A protein surface that mixes exposed hydrophobic groups with acids and amides poses a chemical problem: a binder has to cover the former without stranding the latter away from water or a polar partner. The site considered here, a largely helical patch on a DUF4806 domain-containing protein from Tenebrioninae, is of this kind, and the binder is a 94-residue minibinder. All structures and outcomes are computed, and none is confirmed by experiment.

The target sequence, possibly a single domain, is: MLEHLVALSSTILLYVKSMDARLRSLETKDVKQAEDLVMIENRLPIRTIEALQQFEIELAFNEDFKSKFASYIKVIGGRHGKDNINRILKRVYSNELGVKCSWLGQRQNYRVCDLLNIKLVKDEVLKVHGLKELDFESYASEWFRLSKLRLQREEGPKE

The starting design is: SKKEEWKKELKKLAKEYLKVAKGPNTKETRQKLLKILAKLLRLLAEVMGLDQEVAEEAIEFFEEEFADSEDQEDFIELKRVIYAVIMTIYYALN

Modelled complex:
């Protein structure tokens, strides 16, 4: 009688410890993901061409950084493909940087269509929304073309 | 393989560049950047199958243009040149 109660109590305790370990593992995953998102978010928005080029080198040669950025893009989301693109680009590029950029490098602007950050955004949006490449190019190009208007709104009335 | 050796060297130089590029516009920093650029230009010539003399001529040109210039715009331009060379090699190998 008493030996069975002790054995049962020990079994229950081991089960509770196993559940607690699984809960701690889930909490650790959530904390790590949050820390990864904060780390990327602290680097954004990119405000200068120099910072953009440094960001690109990190994407090219640091797999951990690339993985964290891909995860950040995935979390942003959007109602549809165009909305998703606009939300991502708004967080990645400041409007001040955007006015210095263009899709193909028109008018002596910095060409962005071949950038690794853009390729990663394209890959995610096409996967999630089933968007065609030409539609992505049209929407992303439009976002950069409108950067001057957005910068003017950001600065507000001259006072 | 030779391609993998080139990729390993490029990765090493790119990481070194990121560390040095954070430094201020001083003669020491410019000299470090030019040493990185020299190694990248030699690597580029090797990857592209060009004579190493082509790399040495380019190295001399960039040293003359940037080694003693304290102009902030030249410092920014030197960094842009190094970035362009890194990414040119990257796309050639990938």
């Amino acid at each position: 009688m008493l030996e069975h109660l002790v054995a049962l109590s020990s079994t229950i305790l081991l089960y509770v410890k196993s559940m607690d370990a699984r809960l701690r593992s889930l909490e650790t995953k959530d904390v790590k993901q949050a820390e990864d998102l904060v780390m990327i978010e602290n680097r954004l928005p990119i405000r200068t061409i120099e910072a953009l080029q440094q960001f690109e080198i990190e994407l090219a040669f640091n797999e951990d950084f690339k993985s964290k950025f891909a995860s950040y893009i995935k979390v942003i989301g959007g109602r549809h493909g165009k909305d998703n693109i606009n939300r991502i680009l708004k967080r990645v590029y400041s409007n001040e940087l955007g006015v210095k950029c263009s899709w193909l490098g028109q008018r002596q602007n910095y060409r962005v269509c071949d950038l690794l950050n853009i390729k990663l955004v394209k890959d995610e949006v096409l996967k999630v929304h089933g968007l065609k490449e030409l539609d992505f190019e049209s929407y992303a190009s439009e976002w950069f073309r409108l950067s001057k208007l957005r910068l003017q709104r950001e600065e507000g009335p001259k006072e | 393989s030779k391609k993998e050796e080139w990729k390993k060297e490029l990765k090493k130089l790119a990481k070194e560049y990121l560390k040095v590029a954070k430094g201020p516009n001083t003669k020491e920093t410019r000299q470090k950047l030019l040493k990185i650029l020299a190694k990248l230009l030699r690597l580029l010539a090797e990857v592209m199958g060009l004579d190493q003399e082509v790399a040495e001529e380019a190295i001399e040109f960039f040293e003359e243009e940037f080694a003693d210039s304290e102009d902030q715009e030249d410092f920014i331009e030197l960094k842009r040149v190094i970035y362009a060379v890194i990414m040119t090699i990257y796309y050639a190998l990938n």

Initially, the binder's helix 1 sets L10, K11 and A14 against target F61, Y17 against I57, and L18 against Q54, I57 and E58. From its helix 4, K79 forms a salt bridge with target E50, Y83 lies along Q53, E56 and I57, I86 meets F61, Y90 spans A60, F61 and L116, and Y91 hydrogen-bonds to the backbone of D114.

In the first round, the predicted outcome of K11F+L18I is a large loss of binding. The edits put a ring beside target F61 and move the branch point of the side chain covering Q54, I57 and E58. No reliable complex emerges, so neither edit can be singled out.

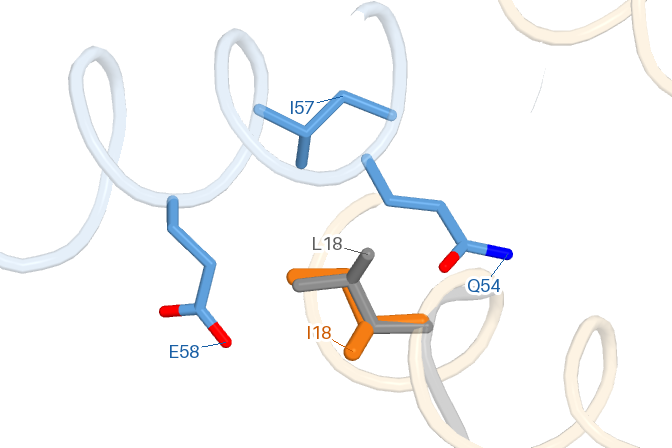
L18I is overlaid on the earlier pose near target Q54, I57 and E58, with the old side chain gray, the new one orange and target residues blue. These views use one predicted model apiece and draw its polar contacts as dashes; the text goes by what most predictions agree on, which may be fewer bonds.

Variant K11L, assessed against the target, shows a loss in predicted affinity. Leucine touches target F61 as lysine does, so the contacts offer no explanation. Lysine may suit this position by supplying a flexible hydrocarbon stem with a positive tip near an acidic surface.

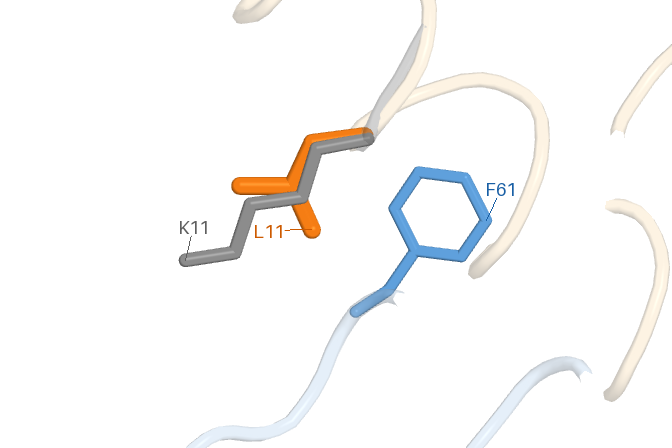
K11L is shown beside target F61, with the old binder overlaid on the new pose.

For L10V+K15F, modelled affinity is higher than that of the best design so far. Valine keeps leucine's contact with target F61, while F15 rests against F61 and N62, where lysine only grazed F61. Binder M87 also gains target A60, and Y91 gains L116. Aromatic packing is a plausible cause, although the edits are not separated. Both are carried forward.

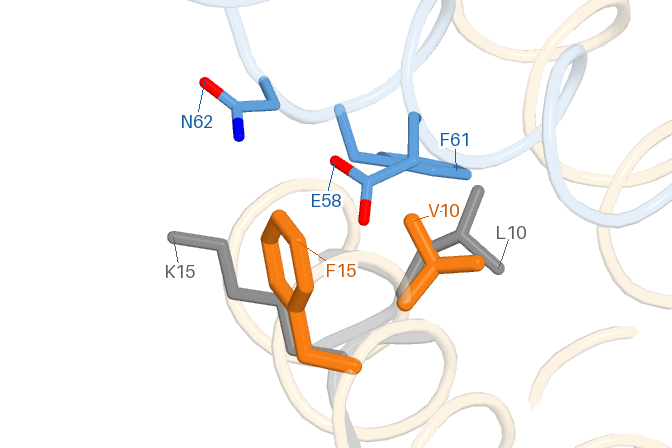
K15F and L10V are shown with target E58, F61 and N62.

If the binder acquires K79H+Y90L, the complex is expected to be far less stable. Histidine, shorter and mostly neutral, gives up the salt bridge to target E50, and leucine keeps F61 but loses A60 and L116. The binder shifts, drawing its Y17 and A21 against target Q54 and its K22 near the like charge of target R43, while M87 and Y91 lose their contacts. Either edit could be responsible.

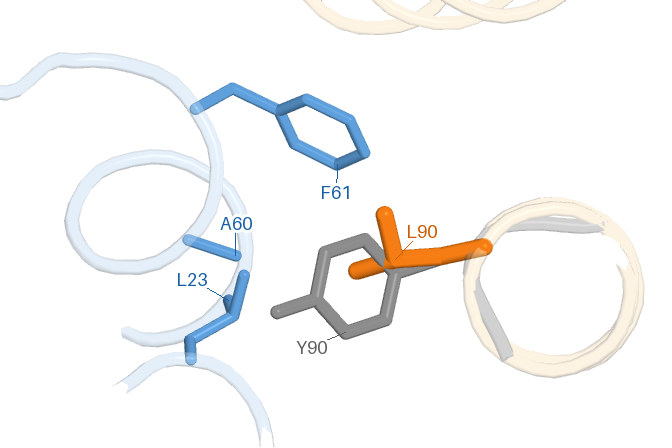
Y90L is shown with target L23, A60 and F61, with the old binder overlaid on the new pose.

With R80S, predicted binding goes up. The helix 4 arginine only brushes target I49 and Q53, whereas serine forms a hydrogen bond to Q53. A short hydroxyl side chain seems better matched to this amide, even though binder Y91 no longer rests on target L116. The edit is kept.

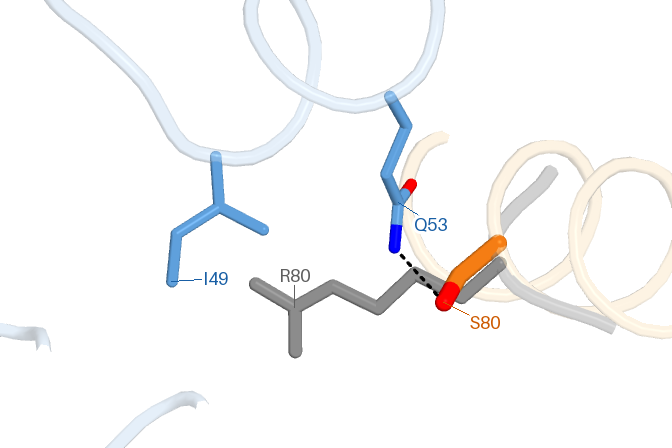
R80S is shown with target I49 and Q53.

The computed outcome of V10I+M87F is no real change in binding. Binder position 10 still meets target F61, and F87 extends methionine's contact with A60 to E56, I57 and L116. However, binder Y83 loses E56 and Y90 loses L116, so the new ring may merely take over surface that its neighbours already cover. Neither edit is kept.

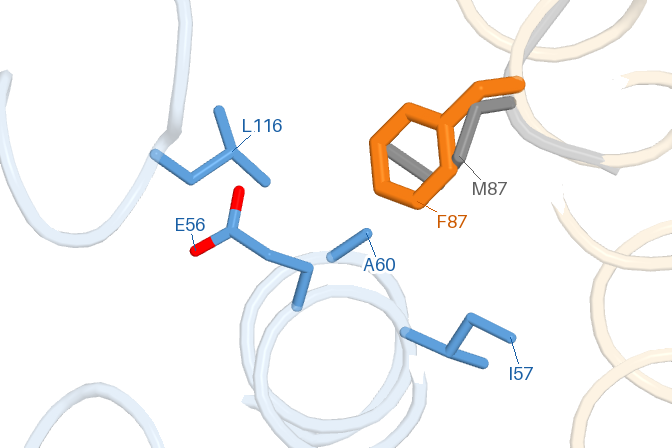
M87F is shown with target E56, I57, A60 and L116.

Modelled against the target, K11S gives a loss in affinity. Serine scarcely reaches target F61, against which the lysine lies. Taken with K11L, this suggests that neither polarity nor hydrophobic contact alone replaces lysine's combination of reach and charge.

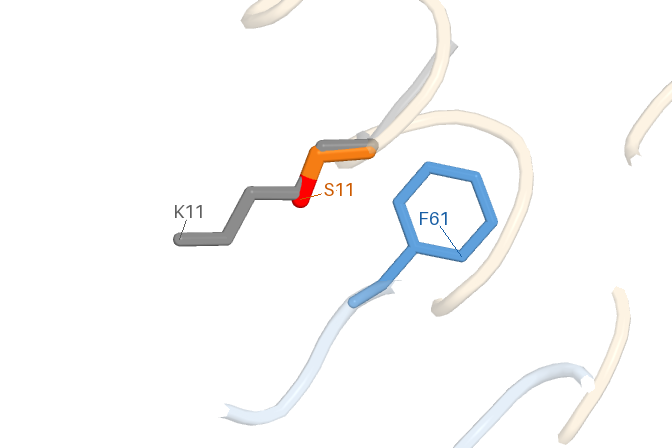
K11S is shown beside target F61.

For Y90V+Y91F, predicted affinity is far lower than that of the best design so far. Valine removes the ring spanning target A60, F61 and L116, while phenylalanine removes the hydroxyl of a residue now only skimming D114 and L116. The earlier contacts make position 90 the likelier cause, but the variant has no dependable pose to confirm this.

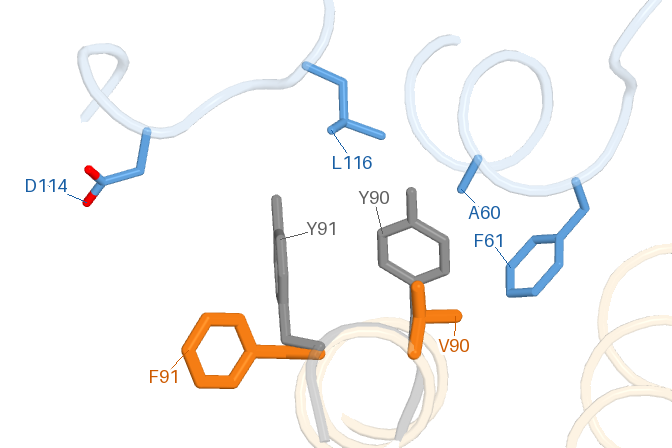
Y91F and Y90V are overlaid on the earlier pose near target A60, F61, D114 and L116.

Assuming the binder takes on I86L+Y90L, the modelled complex is less stable. L86 adds target I57 to the existing F61 contact, but L90 again keeps only F61, and the pose moves. Both variants containing Y90L thus shift, hinting that tyrosine's reach to target A60 and L116 helps to seat helix 4.

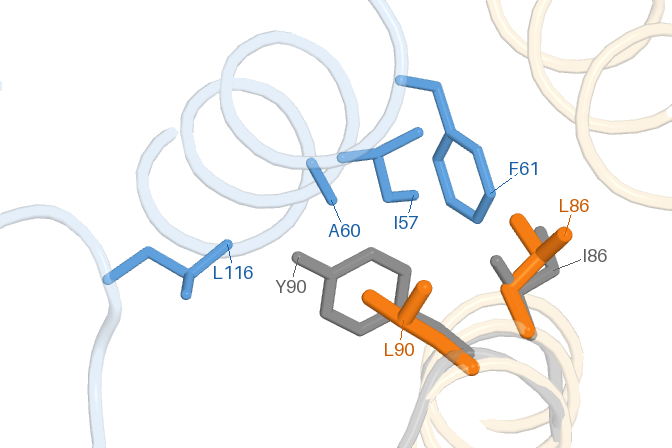
Y90L and I86L are shown with target I57, A60, F61 and L116, with the old binder overlaid on the new pose.

With Y17I+Y90M, predicted binding falls sharply. The binder gives up one aromatic ring on target I57 and another across A60, F61 and L116. Aliphatic replacements may lack the breadth to cover these surfaces, though the binder cannot be placed reliably and the share of each edit is unknown.

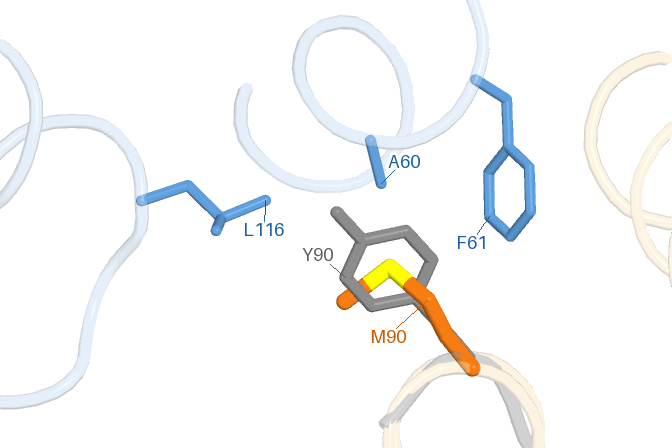
Y90M is overlaid on the earlier pose near target A60, F61 and L116.

In the next round, the expected outcome of A14K+K79H is a large loss of binding. A long, charged chain replaces the methyl group against target F61, and the lysine paired with target E50 is removed. Crowding and a lost salt bridge are both plausible, but there is no trustworthy structure to distinguish them.

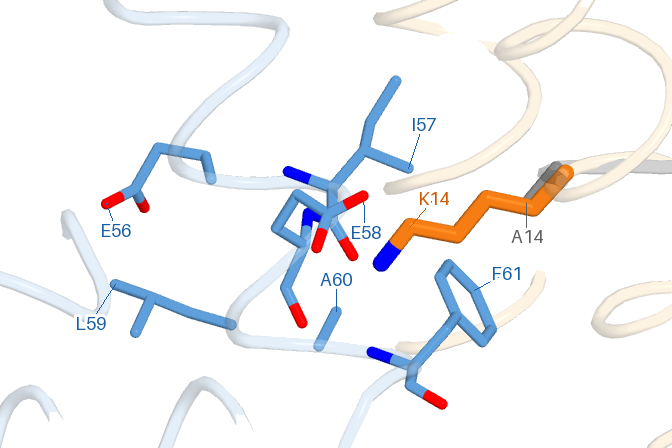
A14K is overlaid on the earlier pose near target residues E56 through F61.

Variant K11F+Y90V, assessed against the target, shows a large loss in computed affinity. Both original side chains lie against target F61, and Y90 also covers A60 and L116. The new contacts cannot be assigned with confidence. Each edit has appeared in another strongly disfavoured pair, but neither is tested alone.

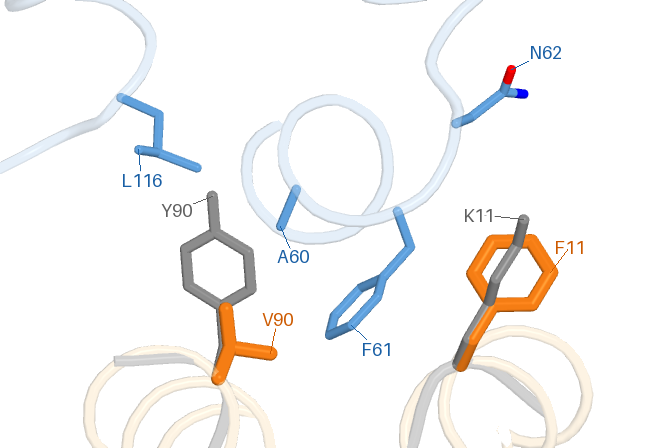
Y90V and K11F are overlaid on the earlier pose near target A60, F61, N62 and L116.

For F61Y+A67L, predicted affinity is similar to that of the best design so far. This F61 is the binder's own, in helix 3, and A67 lies in a loop. Neither position has a lasting target contact before or after, which fits the outcome, and the edits are dropped.

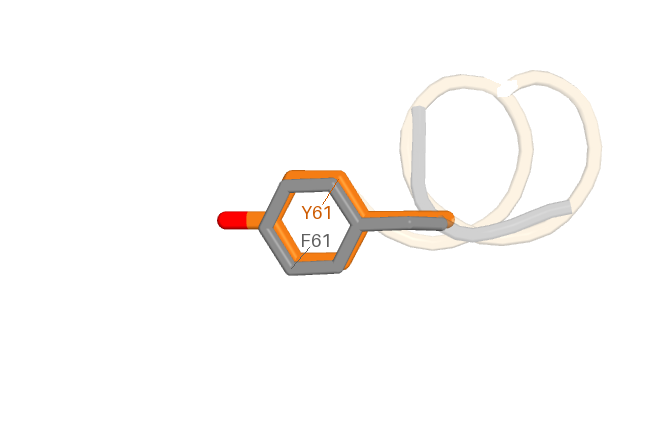
Binder edit F61Y is shown, with no target residue close enough to draw.

Should the binder acquire V10I+A14D, the complex is predicted to be far less stable. Both original residues touch target F61, and the variant has no well-defined pose. Since V10I is tolerated alongside M87F, suspicion falls on aspartate, whose charge would be costly to bury against an aromatic ring on an acidic helix.

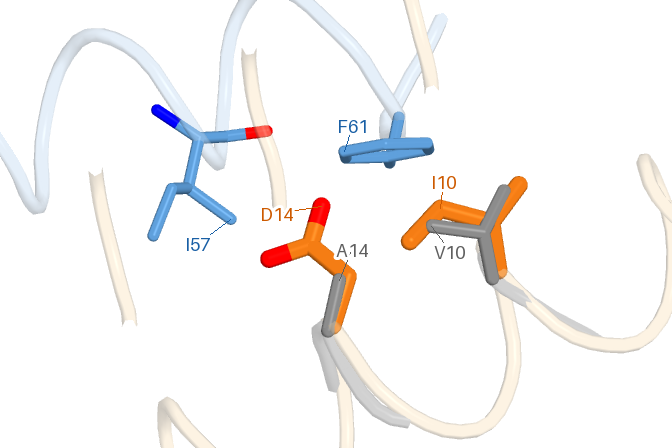
A14D and V10I are overlaid on the earlier pose near target I57 and F61.

With K32E+A58K, computed binding goes up. These binder positions, in helices 2 and 3 respectively, make no persistent target contact in either form, so the contacts do not explain the gain. An indirect effect on the fold or its charge distribution is possible. Both edits are carried forward.

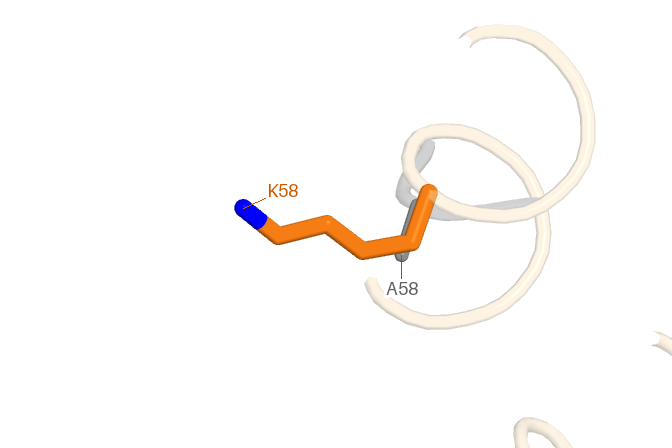
A58K is shown, with no target residue close enough to draw.

The predicted outcome of E63Y is no real change in binding. Neither the acid nor the ring replacing it on binder helix 3 steadily engages the target, and the edit is not kept.

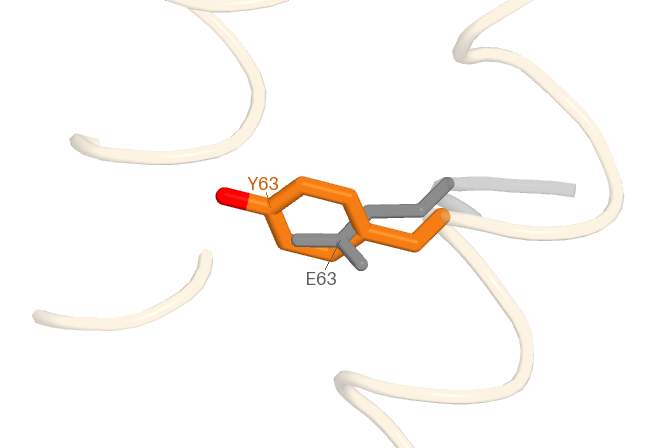
E63Y is shown, with no target residue within drawing range.

Modelled against the target, P24E+V54L leaves affinity about the same. A loop proline in the binder becomes an acid and a helix 3 valine grows, with no sustained target contact before or after. Both edits are set aside.

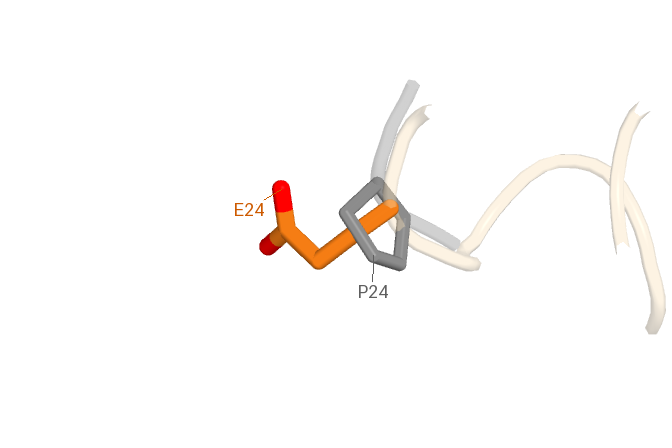
P24E is shown, with no target residue near enough to appear.

The best design overall carries L10V+K15F+K32E+A58K+R80S and is predicted to bind far better than the start, with a confidently modelled interface. Its sequence is: SKKEEWKKEVKKLAFEYLKVAKGPNTKETRQELLKILAKLLRLLAEVMGLDQEVAEEKIEFFEEEFADSEDQEDFIELKSVIYAVIMTIYYALN

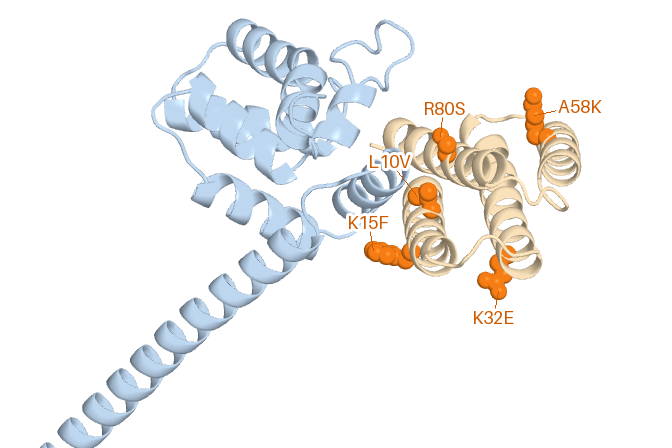
The final complex is shown with the target pale blue, the binder pale orange and side chains that differ from the start as orange spheres.

The predictions favour a binder that surrounds target F61 and covers the neighbouring I57. On helix 1, this means an aliphatic residue at 10, lysine at 11, a small nonpolar residue at 14 and probably an aromatic ring at 15, with Y17 and L18 over target I57. On helix 4, they favour tyrosine at 90 across target A60, F61 and L116, supported by packing from Y83, I86 and M87. The polar end of the site is met by lysine at 79 for target E50 and serine at 80 for Q53.

The changes to avoid are leucine or serine at 11, charge at 14, histidine at 79 and aliphatic replacements at 90, although all but those at 11 are inferred from paired edits. Extra bulk at 87 brings no evident benefit, and edits away from the interface mostly leave predicted binding unchanged, apart from one favourable pair of charge changes.